# Substitutions in an antibody Fv against a stress-response A/B barrel protein

The target was the stress-response A/B barrel domain-containing protein.

Target sequence: MIRRRFIGSAALFGVAGIMGFAMRPKKKPLLHHVFFWLKNPQSEADKQQLISGLKTLAAIPTIRQIHVGVLASTEKREVVDTSWSVSELMFFDDEAGQKTYQDHPLHLAFIKNCSHLWEKVVVYDAIDV

Starting Fv, numbered sequentially along each chain: VH: QVQLVQSGAEVKKPGASVKVSCKGSGYTLTDSIMHWVRQAPGQRLEWIGEIVANIDYIRYNQKFKGRVTLTVDISASTAYMELSSLRSEDTAVYYCARRPMSDRDQEIWGQGTLVTVSS VL: DVVMTQSPLSLPVTPGEPASISCRSSQSVDDSSGYAYINWYLQKPGQSPQLLIYGASNRASGVPDRFSGSGSGTDFTLKISRVEAEDVGVYYCMQESYDPYTFGQGTKVEIK

In silico complex, binder last:
């Protein structure tokens, strides 16, 4: 089971029943946005291998939404970075969810099997305001 | 519609092998994590293992050490579980299941395959 | 192996009434970030299992909100706020924290 061998802190569960019950802490949703530069950016086979590996991560239970993408055909502007090959966008309920993802056996297996495909990766982690 | 359709019931003798198929319809299995679970008559569910075809990730319950092989034929959209050196205690319904692909997706289970091992 | 212990093993219910099922693991199934690797399944008569709850408290897609889960560490509970006739079957908890993944004995829910 990819989602196995995890150690976690107790999730805060709301138990309603009386006035004064503990409210759940306010979560700050986290966006995890990753860009990959392939060693061989002209290789469609390598690109598809990376895309396929990234899609397997969707089985990790704390990922609320995942998008795997390639460059769009939008208008070229100086602020549009077109140097990368593949992107990964994931949403989590909070930073704890991202850590569960980071340490997940499926994520570790993805890195082990696919890291040879890229020369550079950049990660942008942001929390909601 | 995404469905998992398993091969039909099998009757085997002790020492034989069985290979259960699990065919996905409506998508490829390339990106899926597939689990295999069995249920002996009147018993609790028992996890057999899991596989992801696109990366080198296969895990087996050590109870089945050396007897189980999980594979995926991507072009046929079919996952397989092969269990060798069958014993009478291997008599069970065998299920495949695909894990959800997002929090809006459902876990999809095959209909089950009864394997009967008798002399 | 992590032993999963369910209580009760048989639960006769009256339609419209609440039901509660307990699951205890022999070891904590939480990860370091607080995610509990506990799933709940329903196996209706003659059917394959269906996922109800994952991560102790998250309803799977399409599952009615009368089902809820709670707990952490080693103690977990599935609640049905109002039992319907279609809810009959065997309920299993499952831990996915330790290899091998293991299921509870099951709780048979049936109409009185």
């Amino acid at each position: 089971m990819i989602r196995r061998r995890f150690i976690g802190s107790a999730a805060l569960f709301g138990v309603a029943g009386i006035m004064g019950f503990a409210m759940r802490p306010k979560k700050k949703p986290l966006l995890h946005h990753v860009f990959f530069w392939l060693k061989n950016p002209q290789s469609e086979a390598d690109k598809q291998q990376l895309i396929s590996g990234l899609k397997t991560l969707a089985a990790i239970p704390t990922i609320r939404q995942i998008h795997v993408g390639v460059l769009a055909s939008t208008e070229k502007r100086e602020v549009v970075d077109t140097s990368w090959s593949v992107s990964e966008l994931m949403f989590f309920d909070d930073e704890a969810g991202q850590k569960t993802y980071q340490d997940h056996p499926l994520h570790l297996a993805f890195i082990k099997n696919c890291s040879h495909l890229w020369e550079k990766v950049v990660v942008y982690d942001a929390i909601d305001v | 519609q995404v469905q998992l359709v398993q091969s039909g019931a099998e009757v085997k003798k002790p020492g034989a092998s069985v290979k259960v198929s699990c065919k996905g319809s409506g998508y490829t299995l390339t990106d899926s994590i597939m689990h295999w679970v069995r249920q002996a008559p009147g018993q609790r569910l028992e996890w057999i293992g899991e596989i992801v075809a696109n990366i080198d990730y296969i895990r087996y319950n050590q109870k089945f050490k050396g007897r189980v092989t999980l594979t995926v034929d991507i072009s046929a959209s079919t996952a397989y579980m092969e269990l060798s050196s069958l014993r009478s205690e291997d008599t069970a319904v065998y299920y495949c299941a695909r894990r959800p692909m997002s929090d809006r997706d459902q876990e999809i289970w095959g209909q089950g395959t009864l394997v009967t091992v008798s002399s | 192996d992590v032993v999963m212990t369910q209580s009760p093993l048989s639960l006769p219910v009256t339609p419209g009434e609440p039901a509660s099922i307990s699951c205890r693991s022999s070891q904590s199934v939480d990860d370091s970030s607080g995610y509990a690797y506990i799933n709940w399944y329903l196996q209706k008569p003659g059917q394959s299992p269906q996922l109800l709850i994952y991560g102790a408290s998250n309803r799977a897609s399409g599952v009615p909100d009368r089902f809820s889960g709670s707990g952490s560490g080693t103690d977990f509970t599935l609640k049905i706020s109002r039992v319907e006739a279609e809810d009959v079957g065997v309920y299993y908890c499952m831990q996915e924290s330790y290899d091998p993944y293991t299921f509870g004995q099951g709780t048979k829910v049936e109409i009185k």

Every structure and effect on binding described here came from a computational prediction, and none was measured.

## Heavy D31Y and light D31T

Heavy D31, in CDR-H1, hydrogen-bonded to target S52 and lay against K55, while light D31, in CDR-L1, hydrogen-bonded to target T100. Scoring heavy D31Y with light D31T suggested poorer binding than the starting design. The mutant could not be placed reliably on the target. Either substitution may have cost a hydrogen bond, and their effects could not be separated.

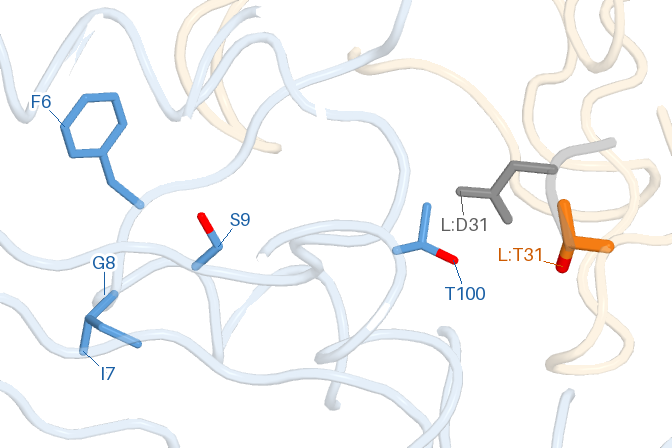
Light D31T with target F6 to S9 and T100, showing the old side chain in gray, the new one in orange and target residues in blue. In every panel, a dashed line is a polar contact in that particular model; the description keeps to bonds found in a majority of the models.

## Heavy R59I and P100V

Heavy R59, in CDR-H2, had no consistent partner, and heavy P100, in CDR-H3, grazed target A58 and A59. The predicted effect of R59I with P100V on binding was negative, and no dependable binding mode emerged. Removing a proline might have loosened CDR-H3, but the sparse contacts offered no explanation.

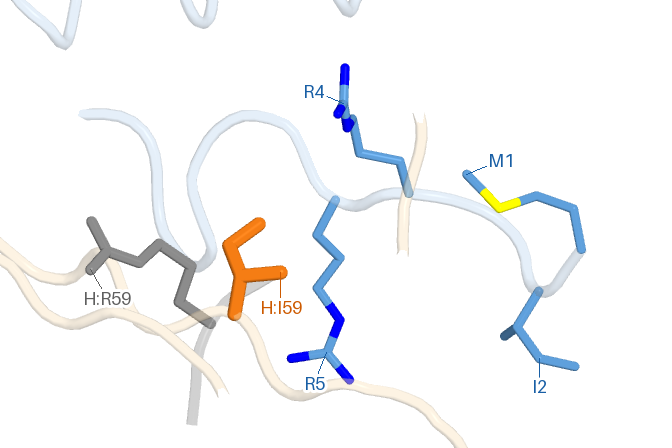
Heavy R59I with target M1, I2, R4 and R5.

## Heavy D31S and N54Q

Heavy D31 and heavy N54, in CDR-H2, both hydrogen-bonded to S52 on a target helix. In terms of predicted binding, D31S with N54Q was an improvement over the start, and this mutant became the working design.

Heavy S31 bonded to the backbone of target S52 and rested against K55 and T56, while heavy Q54 only brushed target S52 and T56. The Fv shifted, bringing heavy I55 onto target F110 and breaking a backbone hydrogen bond between heavy D56 and target N113. A small serine may have let the helix sit closer, although either substitution could have driven the gain.

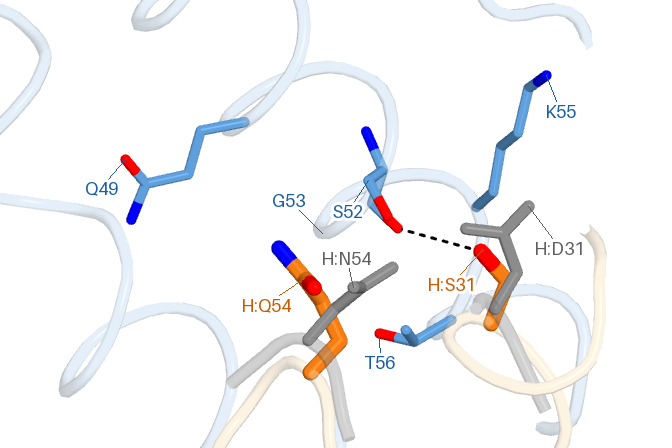
Heavy D31S and N54Q with target Q49, S52, G53, K55 and T56.

## Light Y37I and Y98F

Light Y37, in CDR-L1, lay against target R5 and H104, whereas light Y98, in CDR-L3, made no persistent contact. Scoring Y37I with Y98F suggested weaker binding than the working design. The mutant's position was uncertain. Isoleucine may have been a poor stand-in for a flat ring beside arginine and histidine, though the hydroxyl lost at light 98 could also have mattered.

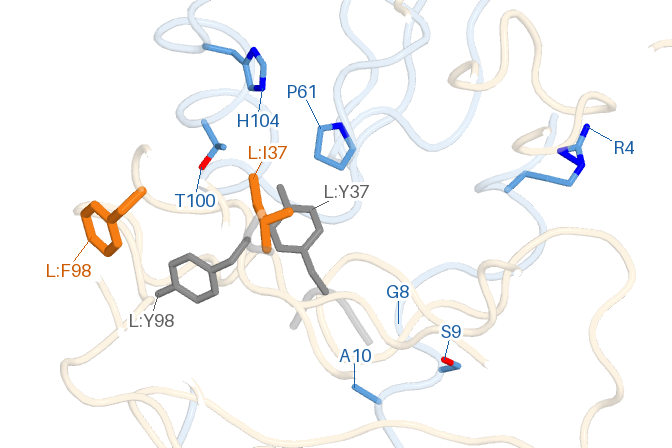
Light Y37I and Y98F with target residues including R4, P61, T100 and H104.

## Heavy S102V

Heavy S102, in CDR-H3, just reached target A58. The computed effect of S102V on binding was strongly negative. There was no trustworthy complex to inspect, and so slight a contact did not explain the drop. Perhaps the loop, as it sat in this design, could not accommodate a branched side chain.

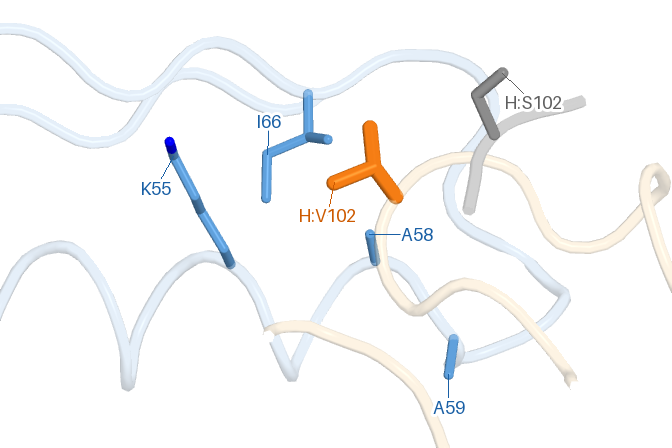
Heavy S102V laid onto the working design's pose, with target K55, A58, A59 and I66.

## Heavy S31W

Heavy S31 bonded to the backbone of target S52 and sat against K55 and T56. In terms of modelled binding, S31W was a large step backward from the working design, leaving no well-defined pose. Tryptophan was probably too bulky so close to the helix, a reading consistent with the earlier double mutant carrying tyrosine here.

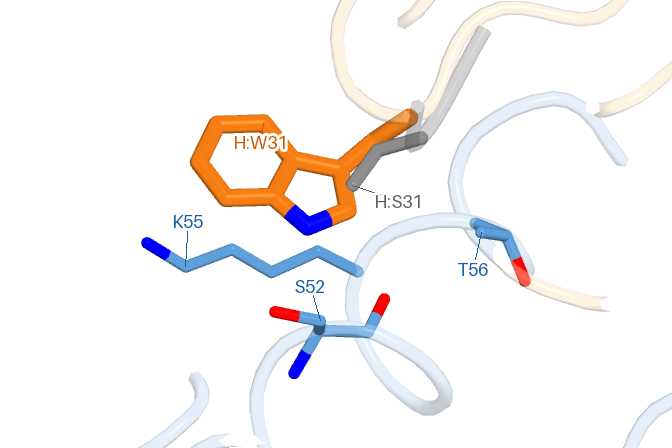
Heavy S31W with target S52, K55 and T56.

## Heavy Q54N and light S28I

Heavy Q54 skimmed target S52 and T56, and light S28, in CDR-L1, had no regular partner. Scoring the reversion Q54N together with S28I suggested poorer binding to the target.

Heavy N54 hydrogen-bonded to the backbone of target S52, and light I28 found no lasting contact. The pose shifted, restoring the backbone bond between heavy D56 and target N113 while taking heavy I55 off target F110. That trade may have been unfavorable, but a cost from light S28I could not be excluded.

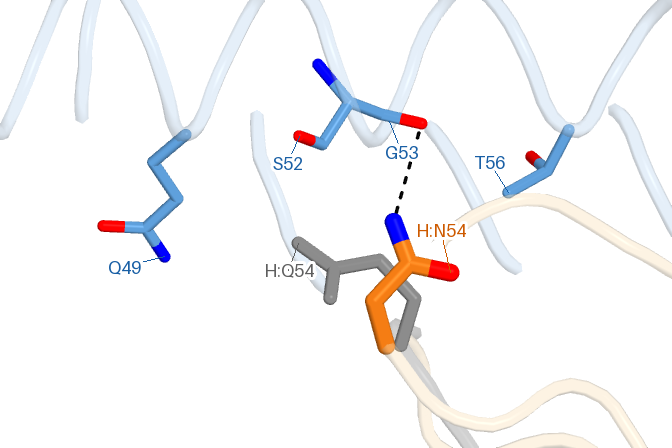
Heavy Q54N with target Q49, S52, G53 and T56.

## Light Y101W

Light Y101, in CDR-L3, made only glancing contact with target R5. The predicted effect of Y101W on binding was sharply negative, and the Fv had no reliable placement. The target contact did not account for this. This end of CDR-L3 usually meets the heavy domain, so the larger ring may have disturbed the pairing of the chains.

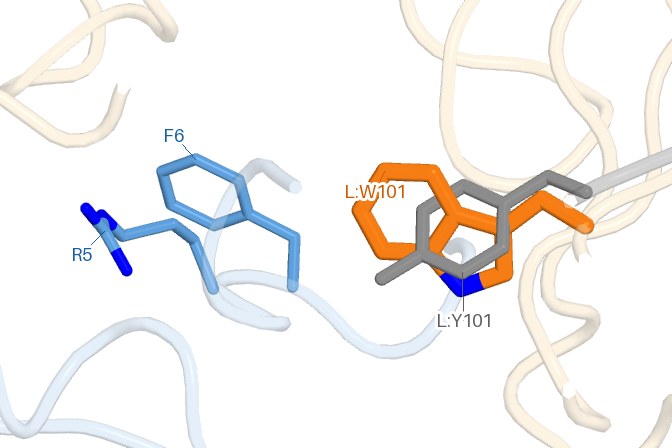
Light Y101W with target R5 and F6.

## Light D30G

Light D30, in CDR-L1, had no stable contact with the target. In terms of expected binding, D30G was a major setback from the working design. No convincing complex emerged. The cost was presumably indirect, with the aspartate helping to shape the loop that presented light D31, S33 and Y35.

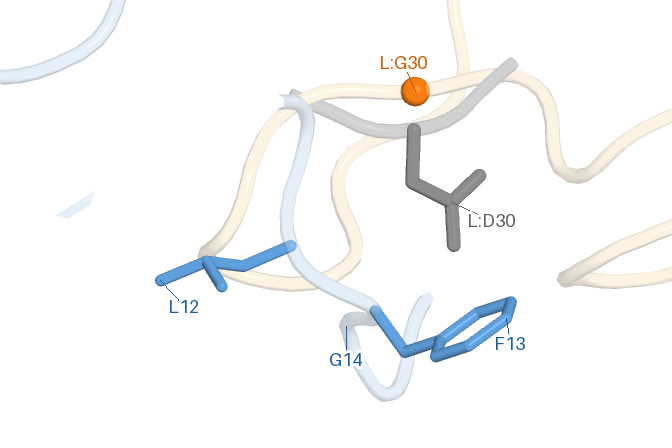
Light D30G laid onto the working design's pose, with target L12, F13 and G14.

## Heavy R59Y

In the working design, heavy R59 sat near another positive charge, target R3. Scoring R59Y suggested poorer binding, and the mutant's orientation was unresolved. Any relief of repulsion thus brought no net benefit. The arginine may have supported the surrounding loops, which would also fit the earlier mutant containing R59I.

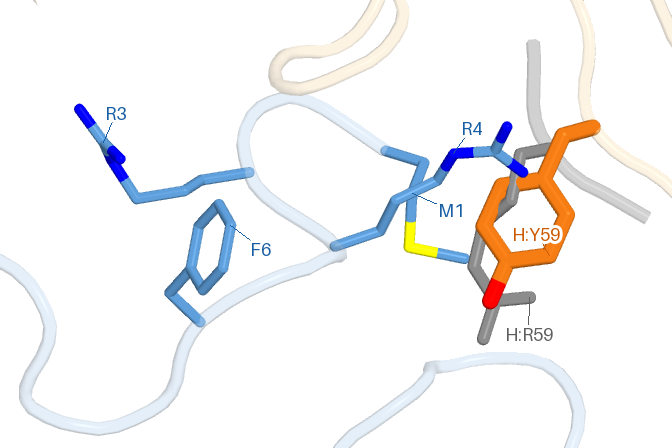
Heavy R59Y with target M1, R3, R4 and F6.

## Heavy R59Y and light D30V

This mutant paired heavy R59Y, replacing the arginine near target R3, with light D30V, replacing an aspartate that lacked a steady partner. The computed effect on binding was strongly negative, again without a credible pose. The drop exceeded that of R59Y alone, implicating D30V. Since both flexible glycine and branched valine fared badly at light 30, the aspartate's own polarity or charge probably mattered.

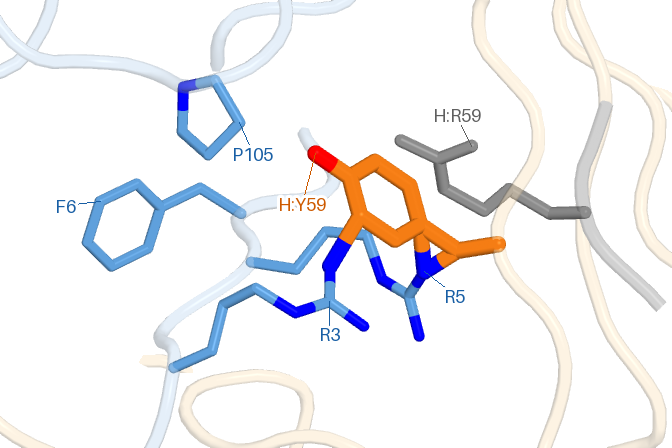
Heavy R59Y with target R3, R5, F6 and P105.

## Light Y35P and Y37K

Light Y35 spanned target P61 and T62, in a loop, and helical T100, while light Y37 met target R5 and H104. In terms of predicted binding, Y35P with Y37K fell far behind the working design. New contacts could not be assigned. Losing both rings likely stripped away much of the CDR-L1 packing surface; proline could also have bent the loop, and lysine may have been repelled by target R5.

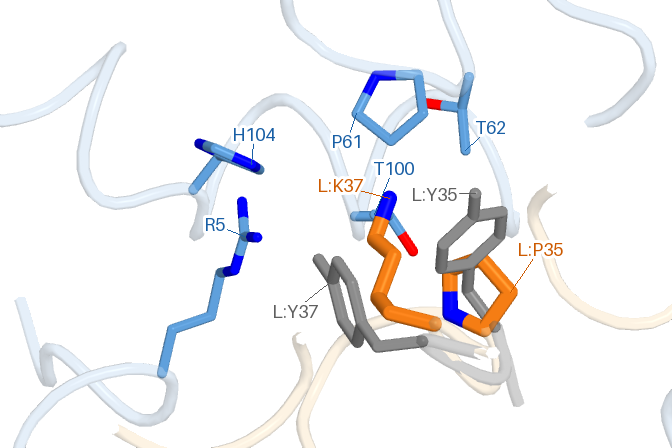
Light Y35P and Y37K laid onto the working design's pose, with target R5, P61, T62, T100 and H104.

## Light S33D

Light S33, in CDR-L1, nestled against A96 and K99 on a target helix. Scoring S33D suggested much poorer binding, and the complex was ill defined. An aspartate might have paired with target K99, but the fit was perhaps too close for a larger, charged group that is costly to strip of water.

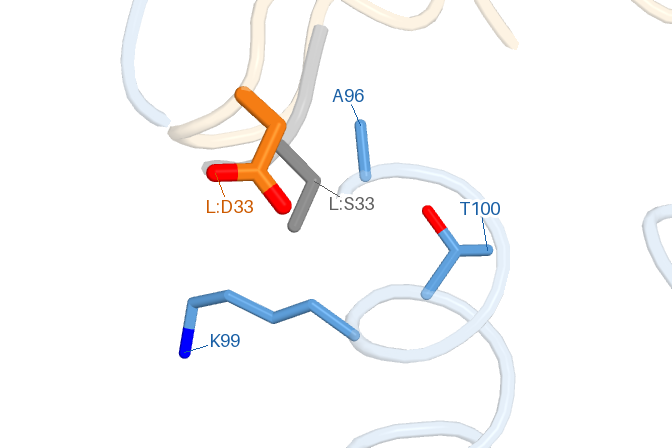
Light S33D laid onto the working design's pose, with target A96, K99 and T100.

## Heavy I55T

Heavy I55, in CDR-H2, sat among target T56, A109, F110 and N113, with a backbone hydrogen bond to N113. The modelled effect of I55T on binding was severely negative. Although no secure pose remained, the likely reason was simple: the smaller, polar threonine would fill this largely hydrophobic site between helices poorly.

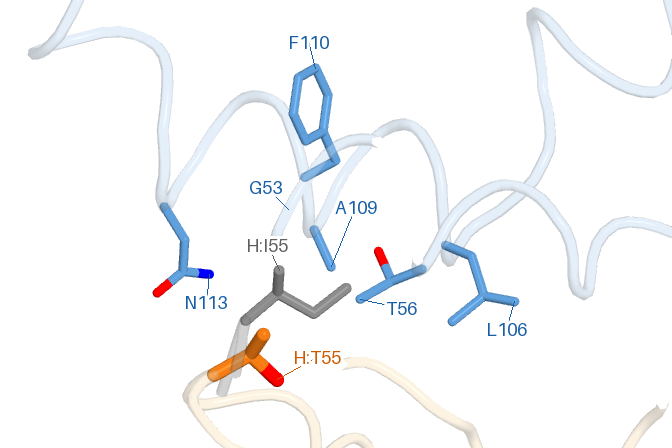
Heavy I55T laid onto the working design's pose, with target residues including T56, A109, F110 and N113.

## Heavy Y57L and light Y54H

Heavy Y57, in CDR-H2, covered target P105, L106 and A109. Light Y54, a framework residue, lay on target P61 and hydrogen-bonded to R64. In terms of computed binding, heavy Y57L with light Y54H was a long step backward, with no reliable geometry. Aromatic rings stack well on proline, and either substitution could have weakened such packing.

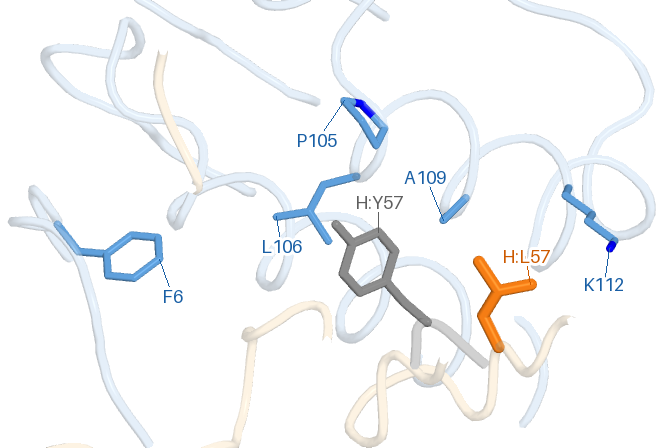
Heavy Y57L with target F6, P105, L106, A109 and K112.

## Heavy I33L

Heavy I33, in CDR-H1, contacted target A59 and L106. Scoring I33L suggested better binding, and this mutant became the working design. Heavy L33 kept target A59 but not L106, and a shift in pose took heavy I55 off target F110. These losses did not explain the gain, though moving the side chain's branch point outward may have eased the fit against the helix.

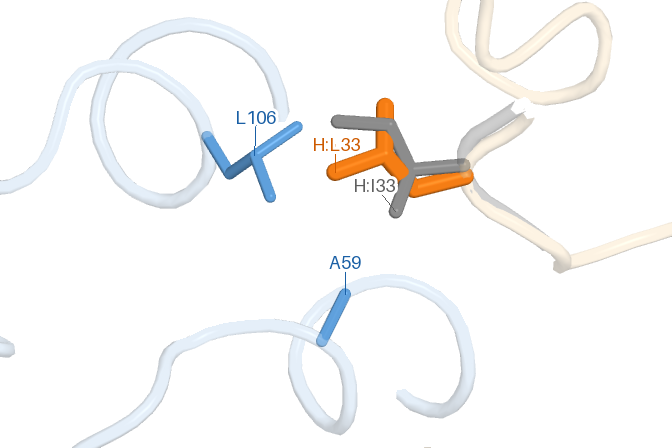
Heavy I33L with target A59 and L106.

## Heavy S102V and light I38L

Heavy S102 still only grazed target A58, and light I38, in CDR-L1, had no sustained target contact. The predicted effect of S102V with I38L on binding was positive, and both were kept.

Heavy V102 formed a backbone-to-backbone hydrogen bond with target A58 and settled among A58, I63, R64 and I66, where a target loop runs into a strand. Light L38 had no steady partner. As the pose shifted, heavy I55 regained target F110 and heavy M101 reached target A59, while heavy Q54 left target S52 and T56 and light Y54 lost its bond to target R64.

Valine appeared to suit this mostly nonpolar patch, yet S102V alone had fared very badly. Light I38L, the newly present heavy L33, or both may have allowed a pose that made room for it.

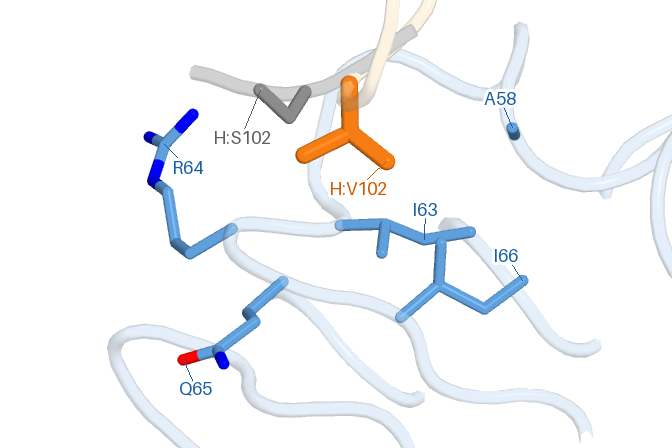
Heavy S102V with target A58, I63, R64, Q65 and I66.

## The resulting design

The best design carried heavy D31S, I33L, N54Q and S102V with light I38L. Its predicted binding was far better than that of the start, although the interface was modelled with only moderate confidence.

Final Fv: VH: QVQLVQSGAEVKKPGASVKVSCKGSGYTLTSSLMHWVRQAPGQRLEWIGEIVAQIDYIRYNQKFKGRVTLTVDISASTAYMELSSLRSEDTAVYYCARRPMVDRDQEIWGQGTLVTVSS VL: DVVMTQSPLSLPVTPGEPASISCRSSQSVDDSSGYAYLNWYLQKPGQSPQLLIYGASNRASGVPDRFSGSGSGTDFTLKISRVEAEDVGVYYCMQESYDPYTFGQGTKVEIK

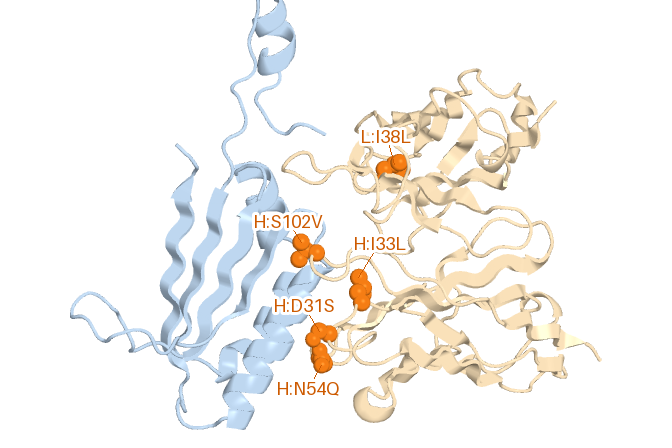
The whole final complex, with the target in pale blue, the binder in pale orange and side chains that differ from the start as orange spheres.

## What this target wants from a binder

The predictions favored aliphatic side chains on the heavy chain: L33 on target A59, V52 on target T56, and I55 between target T56 and F110. In CDR-H3, heavy M101 covered target A58 and A59, and heavy V102 reached target I63 and I66, though that valine was favored only alongside other substitutions.

Tyrosines supplied broad contacts, with heavy Y57 on target P105, light Y35 and Y54 on target P61, and light Y37 on target H104. These were replaced only in double mutants, so their individual worth remained uncertain. Against the helices, the predictions preferred small, neutral, polar residues: heavy S31 by target S52 and light S33 by target A96. Aspartates added hydrogen bonds, light D31 to target T100 and heavy D56 to target N113.

The predictions argued against bulk at heavy 31 or light 101, a smaller polar residue at heavy 55, and negative charge at light 33. They also disfavored the replacements tried for light D30 and heavy R59, so having little contact with the target did not make a position free to change.